# Side-chain replacements in a minibinder for an acyl carrier protein

The target was an acyl carrier protein from Actinomycetes: MNKTDVVAVIIEELGARGCHLSGADLESDLIGAGMNSVNLVRVLSSLENRFDIEFDSSGFFTRPVTIARLEAEITSRVG

The starting minibinder had this sequence: DEQRRAFLQAALEIFEEAKRALRRAKAELEKADPAQRERLERLIAEIESVLAKILELIFKFDKVDPETREEIFDDLKDLGDELRRILQ

Structure prediction before any mutation:
Amino acid sequence: MNKTDVVAVIIEELGARGCHLSGADLESDLIGAGMNSVNLVRVLSSLENRFDIEFDSSGFFTRPVTIARLEAEITSRVG
Amino acid sequence: DEQRRAFLQAALEIFEEAKRALRRAKAELEKADPAQRERLERLIAEIESVLAKILELIFKFDKVDPETREEIFDDLKDLGDELRRILQ
């Protein structure tokens, strides 16, 4: 699965929870853009399930969560 | 800062415990008969709420004054207790 496909899935999951972003928004801080913590948890959990991965929780504590970062985390763990 | 490190370590431990519980609850929901489904959905929602509250505390920790940081640490401990009550 290439990077463009992963980004598309992330955007789909965000849109399902009312966060409508595009490929132009890869570096937007999701919390800073108004995503609430419950929806963030749900997006992360859905992505973990959909890609059969586990995100490193300590990484979420120290840096902003962005589409680009989620893509990088997924790509490094798939496969 | 030792207070920050201790807080983040405690937060990570509780967060990982909640994530493991969430995964188990979701796996059980896939197998659930109708009698168990509503109970499992409530459990999942409660665990998701704990995870979200932990994230909110982490995001606030560096933004608040030292007195409030102690309160946030106490709130984190309360969330750990809440999680364990949810899971018993």

All structures and effects on binding described here came from computation, and none was measured in an experiment.

## Round 1: K26P, E48M and F59N

In the starting binder, Lys26 formed a hydrogen bond to target Ser45, Glu48 lay against target Val41 and made a salt bridge with target Arg42, and Phe59 rested on target Ile31. Replacing all three was expected to give a far weaker binder, and the starting design remained the parent sequence.

The binder adopted a different pose, in which Pro26 and Met48 had no lasting contacts and Asn59 only grazed target Asn36 and Val38. Proline probably disturbed the first helix, but its effect could not be separated from the loss of a charge pair and an aromatic ring.

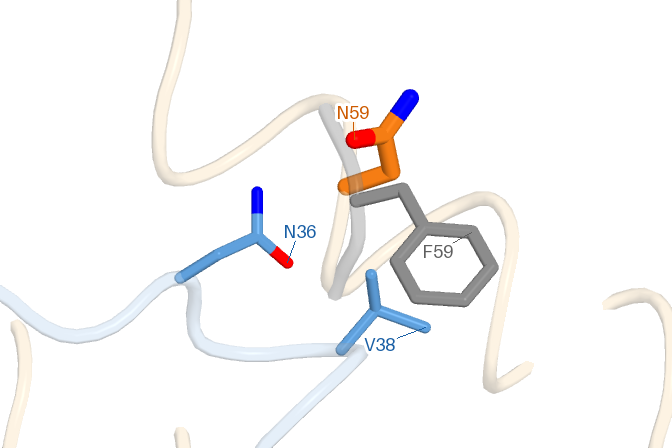
F59N near target Asn36 and Val38, with the old binder laid onto the new pose (old side chain gray, new one orange, target residues blue). Only one of the repeated predictions is pictured each time, with dashes for its possible hydrogen bonds; a bond that most other predictions lack is treated as absent in the text.

## Round 2: L12A, E16D and K19E

Binder Leu12 touched target Ser57, Ser58 and Phe61, and binder Glu16 hydrogen-bonded to that Ser57. Binder Lys19 paired with target Glu48 and donated hydrogen bonds to the target's Ser57 and Phe55 backbone. The three replacements were expected to hurt binding severely and were discarded.

The variant could not be placed reliably on the target. Reversing the charge at position 19 plausibly turned attraction into repulsion, although shortening the other two side chains may also have mattered.

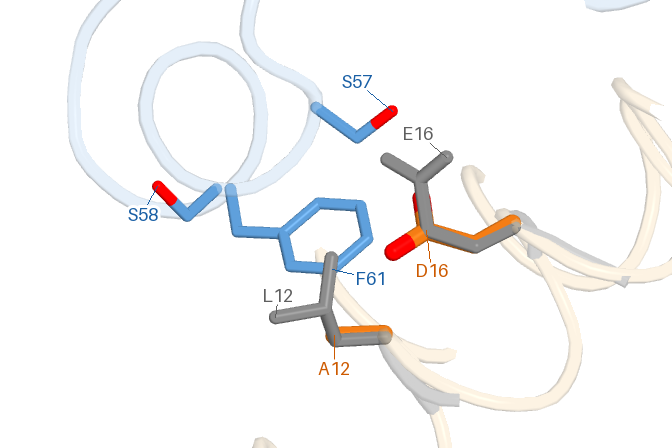
L12A and E16D beside target Ser57, Ser58 and Phe61, with the variant laid onto the parent's pose.

## Round 3: L51M

Leu51, in the binder's second helix, sat against target Val41. With methionine there, the design was expected to be a stronger binder, and it became the parent sequence.

Met51 kept the same partner. Elsewhere, binder Leu8 reached target Thr62 and binder Phe59 reached target Phe61, while binder Leu12 and Ile58 drew away from that ring and binder Lys19 lost its bond to target Ser57. A flexible, unbranched nonpolar chain may have let the helices settle differently, but the contacts offered no clear explanation for the gain.

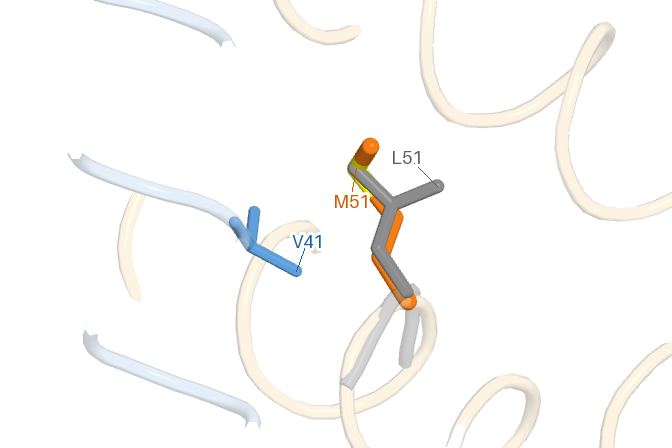
L51M beside target Val41.

## Round 4: F15Y, L57F and I58A

Binder Phe15 lay against target Phe61, which binder Ile58 only brushed, and binder Leu57 made no persistent contact. Together the replacements were expected to help, and all three were carried forward.

Tyr15 touched both Ser57 and Phe61 of the target, while binder Phe57 stayed out of the interface. Ala58 now met target Phe61, as did the binder's Leu8, Ala11 and Leu12. Binder Phe59 lost that contact, and binder Leu8 and Glu16 eased away from target Thr62 and Ser57, respectively. Trimming position 58 may have let the target's ring nestle between the helices, though no replacement was tested alone.

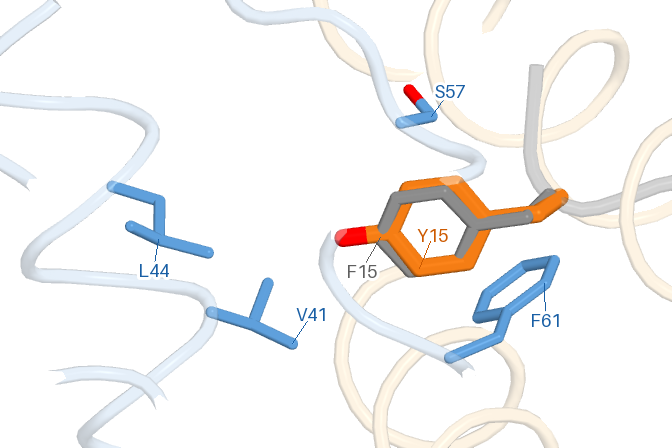
F15Y among target Val41, Leu44, Ser57 and Phe61.

## Round 5: E16Q, M51Q and E56K

Binder Glu16 hydrogen-bonded to target Ser57 but lay near the like charge of target Glu54. Binder Met51 covered target Val41, and binder Glu56 touched and hydrogen-bonded to target Ser37. The variant was expected to bind about as well as the parent sequence, which was retained.

The pose nevertheless changed. Gln16 lay against target Glu48 and Glu54, with hydrogen bonds to the former and to the backbone of target Phe55, whereas Gln51 and Lys56 had no stable partners. Relief of repulsion at position 16 may have offset the losses on the second helix.

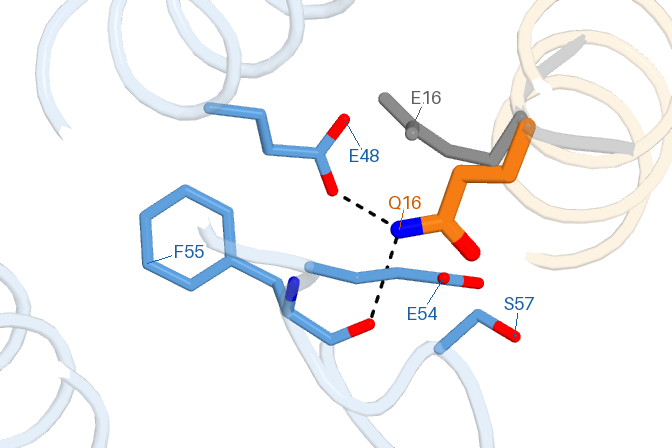
E16Q with target Glu48, Glu54, Phe55 and Ser57, the old binder laid onto the new pose.

## Round 6: K63R

Lys63, in the binder's second helix, had no regular contact with the target. Exchanging it for arginine was expected to hurt, and the lysine was kept.

Arg63 likewise found no partner, and the only new contact was between binder Arg23 and target Glu54. The contacts did not account for the decline.

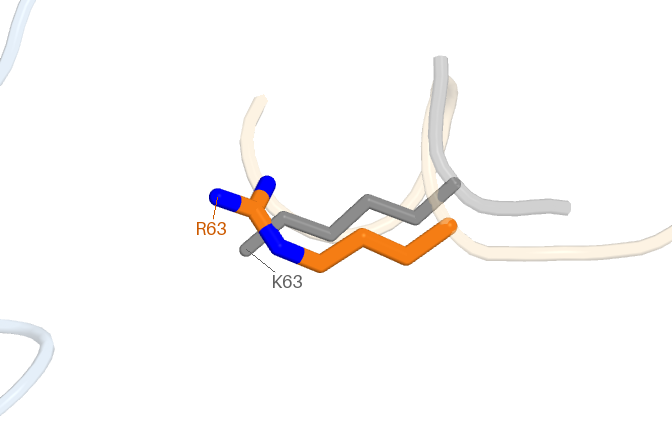
K63R, with no target residue close enough to be drawn.

## Round 7: E56D

Binder Glu56, which leaned on target Ser37 and hydrogen-bonded to it, was shortened to aspartate. This was expected to make little difference to binding, so the parent sequence stood.

Asp56 preserved the hydrogen bond but lost the packing, and binder Lys19 came to rest against target Glu54. The extra methylene of glutamate apparently contributed little.

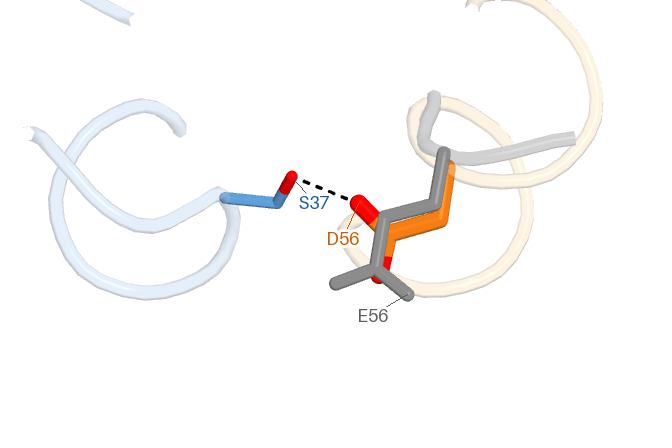
E56D beside target Ser37.

## Round 8: L55R

Binder Leu55 was one of the nonpolar residues around target Phe61. An arginine in its place was expected to make a much weaker binder and was not adopted.

In the altered pose that resulted, Arg55 lay close to target Arg42, another positive charge. The likely cause was that a guanidinium group, which is costly to strip of water, could not fill leucine's role in a hydrophobic cluster.

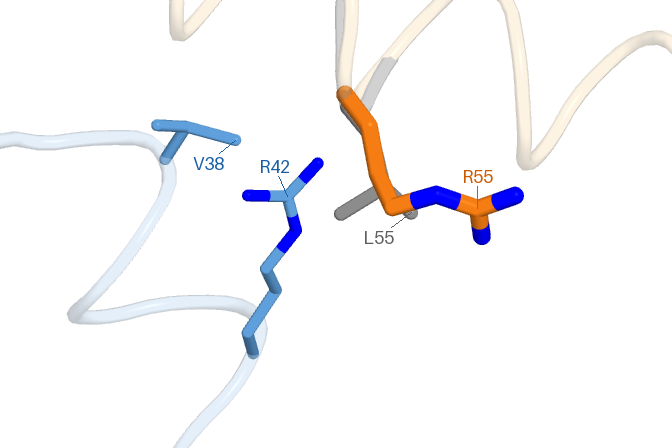
L55R near target Val38 and Arg42, with the old binder laid onto the new pose.

## Round 9: E56Q

The binder's Glu56, partner of target Ser37, was next replaced by its uncharged amide counterpart. The replacement was expected neither to help nor to hurt appreciably, and glutamate stayed.

Gln56 still touched the serine but made no hydrogen bond. Taken with the aspartate result, this suggested that the bond and the packing were each dispensable, as was the negative charge.

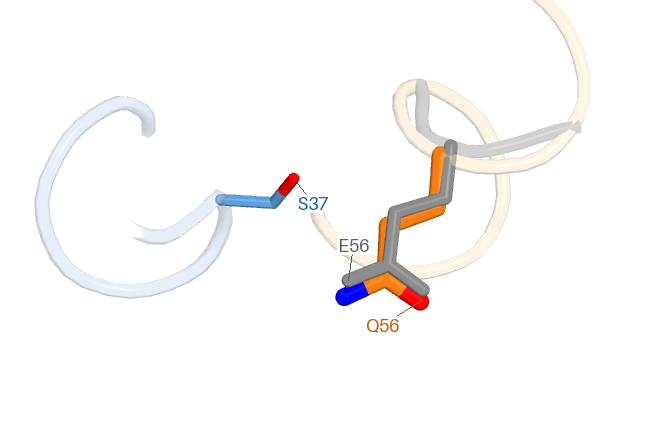
E56Q beside target Ser37.

## Round 10: Y15D, K19E and E48A

Binder Tyr15 contacted target Ser57 and Phe61. Binder Lys19 formed salt bridges with target Glu48 and Glu54 and a hydrogen bond to the backbone of target Phe55, while the binder's own Glu48 lay across target Val41 and paired with target Arg42. The variant was expected to be a far weaker binder and was set aside.

No dependable pose emerged. An acid beside a phenyl ring, another facing two glutamates, and a deleted salt bridge could each have contributed. K19E had also featured in round 2, but again it was not isolated.

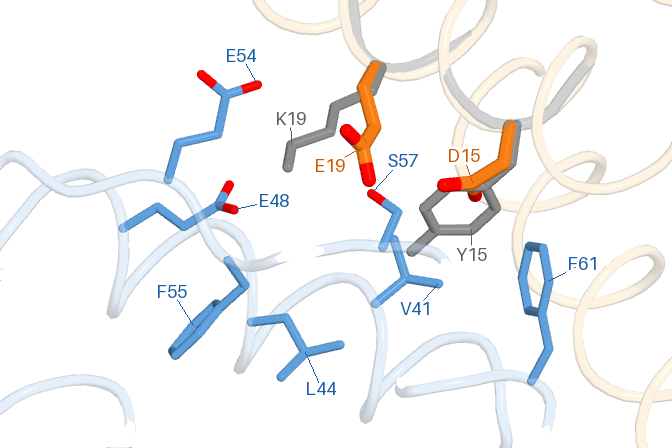
Y15D and K19E, with the variant laid onto the parent's pose, near target Glu48, Glu54, Phe55, Ser57 and Phe61.

## Round 11: F59W

Binder Phe59 touched only Ile31 of the target. Tryptophan at this position was expected to help greatly, and the variant became the parent sequence.

Trp59 reached target Ile31, Ser37, Leu40, Phe61 and Arg63 and hydrogen-bonded to the backbone of target Phe60. Binder Leu55 also gained contact with Phe60, and binder Arg23 with target Glu54, while binder Leu8 left target Phe61. The indole seemed to suit this site in two ways: its broad face filled space that a phenyl ring had left open, and its NH could donate to a backbone carbonyl.

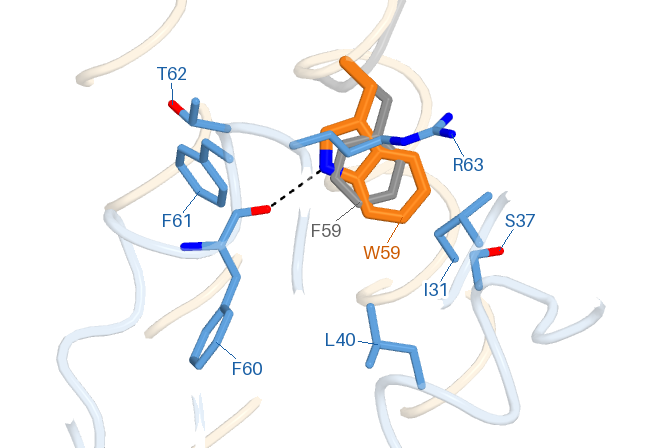
F59W among target Ile31, Ser37, Leu40, Phe60, Phe61 and Arg63.

## Round 12: R23W

Binder Arg23 made salt bridges with target Glu48 and Glu54 and also lay along the latter. With tryptophan there, the design was expected to be neither a stronger nor a weaker binder, and arginine was retained.

Trp23 rested against both glutamates, while binder Lys19 gained contact and a salt bridge with target Glu54. The ring's surface and the lysine's added pairing probably made up for the missing charge.

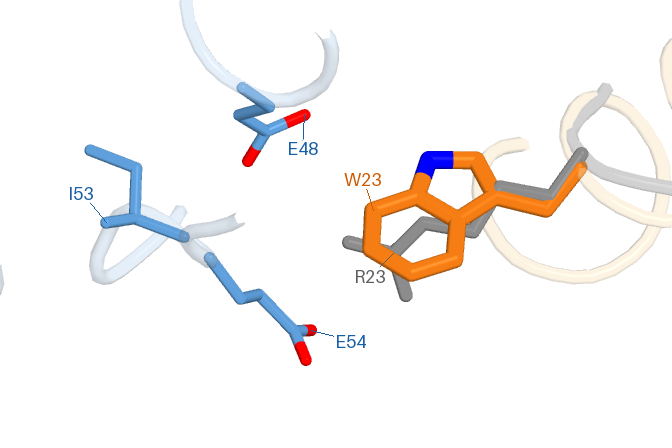
R23W beside target Glu48, Ile53 and Glu54.

## Round 13: W59Y

Binder Trp59 spanned target Ile31, Ser37, Leu40, Phe61 and Arg63 and bonded to the backbone of target Phe60. Tyrosine was expected to give a weaker binder, so tryptophan remained.

Tyr59 touched only target Ile31 and Gly32, without the backbone hydrogen bond. Contact with target Phe60 passed from binder Leu55 to binder Tyr15. Although tyrosine is also an aromatic donor, it apparently lacked the indole's breadth and the placement of its NH.

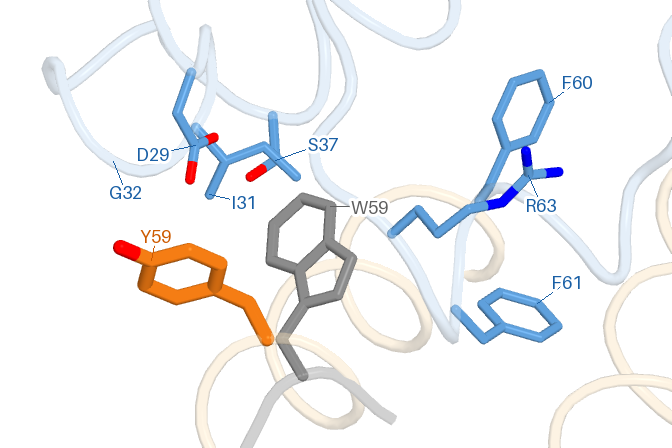
W59Y with target Ile31, Gly32, Ser37, Phe60, Phe61 and Arg63.

## Round 14: E48Y

Binder Glu48 lay against target Val41 and Arg42, forming a salt bridge with the arginine. Its replacement by tyrosine was expected to leave binding about the same and was not carried forward.

Tyr48 touched both residues and added contact and a hydrogen bond with target Ser45. Binder Leu55 reached target Val41, and binder Arg23 lay less closely against target Glu54. Wider coverage and a new hydrogen bond appeared to be an even trade for the ion pair.

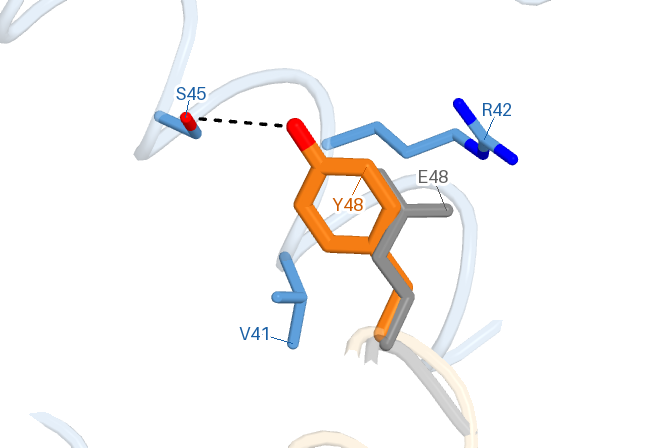
E48Y beside target Val41, Arg42 and Ser45.

## Round 15: D1S

Asp1, at the binder's amino terminus, had no sustained contact with the target. Serine was expected to have essentially no effect on binding, and the parent sequence was unchanged.

Ser1 was equally uninvolved, as seemed reasonable for a chain end outside the interface.

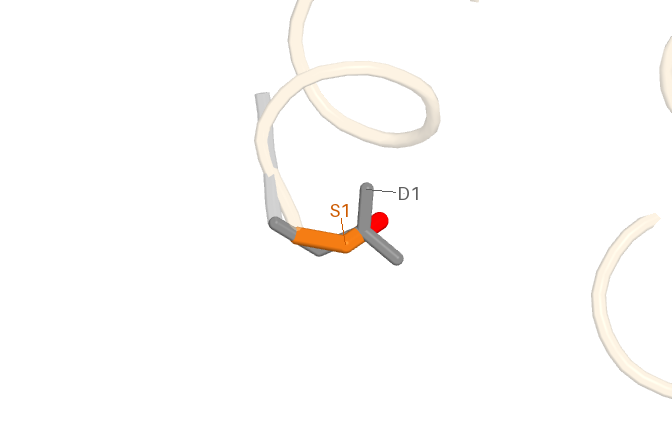
D1S, with no target residue near enough to be drawn.

## Round 16: A11L, K19Y and M51Y

Binder Ala11 touched target Phe61, and binder Met51 touched target Val41. Binder Lys19 paired with target Glu48 and hydrogen-bonded to the target's Ser57 and Phe55 backbone. This set of replacements was expected to hurt badly and was dropped.

The prediction settled on no trustworthy arrangement of the two proteins. Added bulk may have crowded the interface, and tyrosine could not supply lysine's charge, but the individual effects remained unknown.

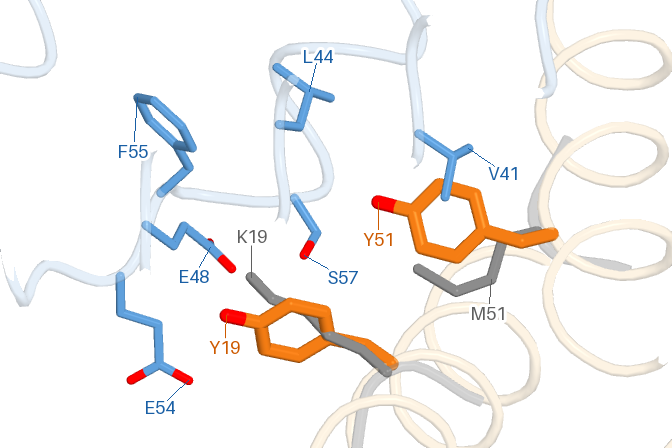
K19Y and M51Y near target Val41, Leu44, Glu48, Glu54, Phe55 and Ser57, with the variant laid onto the parent's pose.

## Round 17: A11W

Binder Ala11 presented its methyl group to target Phe61. A design with tryptophan there was expected to be a much weaker binder, and alanine was kept.

The pose shifted, and Trp11 lay against target Val41. The binder's Tyr15, Ile54 and Leu55 all lost contact with target Phe61, although binder Leu8 gained it. The indole probably occupied room that the target's ring needed, a reading also compatible with the leucine-containing variant of round 16.

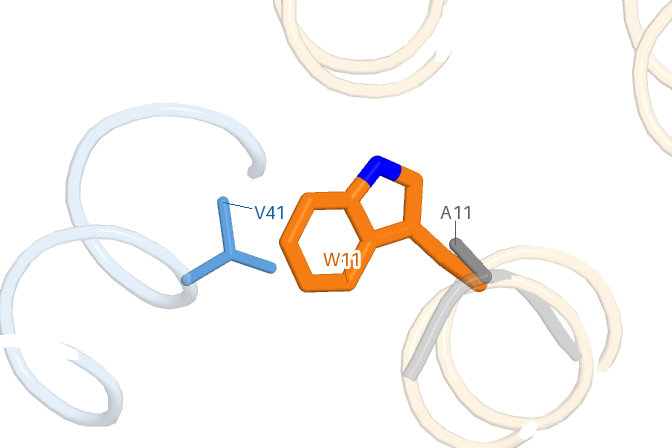
A11W beside target Val41, with the old binder laid onto the new pose.

## The resulting design

The best design overall came from round 11 and carried F15Y, L51M, L57F, I58A and F59W. Its interface was predicted with confidence, and it was expected to be a far stronger binder than the starting design.

Its sequence was: DEQRRAFLQAALEIYEEAKRALRRAKAELEKADPAQRERLERLIAEIESVMAKILEFAWKFDKVDPETREEIFDDLKDLGDELRRILQ

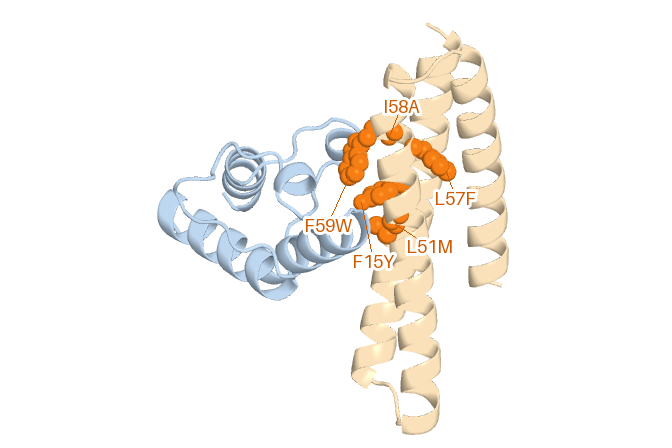
The final complex, with the target pale blue, the binder pale orange and side chains that differ from the start shown as orange spheres.

## What the predictions favored

The predictions favored a largely nonpolar cradle for target Phe61, formed by binder Ala11, Leu12, Tyr15, Ile54, Leu55, Ala58 and Trp59. The clearest preferences were a small side chain at position 11, a hydrophobic one at 55, and tryptophan at 59, where it joined broad packing to a hydrogen bond with the backbone of target Phe60. Methionine was preferred to leucine against target Val41, while Tyr15 and Ala58 were supported only as part of a combined change.

Lysine at binder position 19 appeared well matched to target Glu48, Glu54 and the Phe55 backbone, although it was never replaced alone. Binder positions 23 and 48 accepted either a complementary charge or the aromatic residue tried, and position 56 tolerated several polar side chains.

The changes to avoid were bulk at binder position 11, a positive charge at 55, a smaller ring at 59 and, for unexplained reasons, arginine at 63. On the less direct evidence of combined replacements, the predictions also disfavored acids at positions 15 and 19 and proline within the first helix.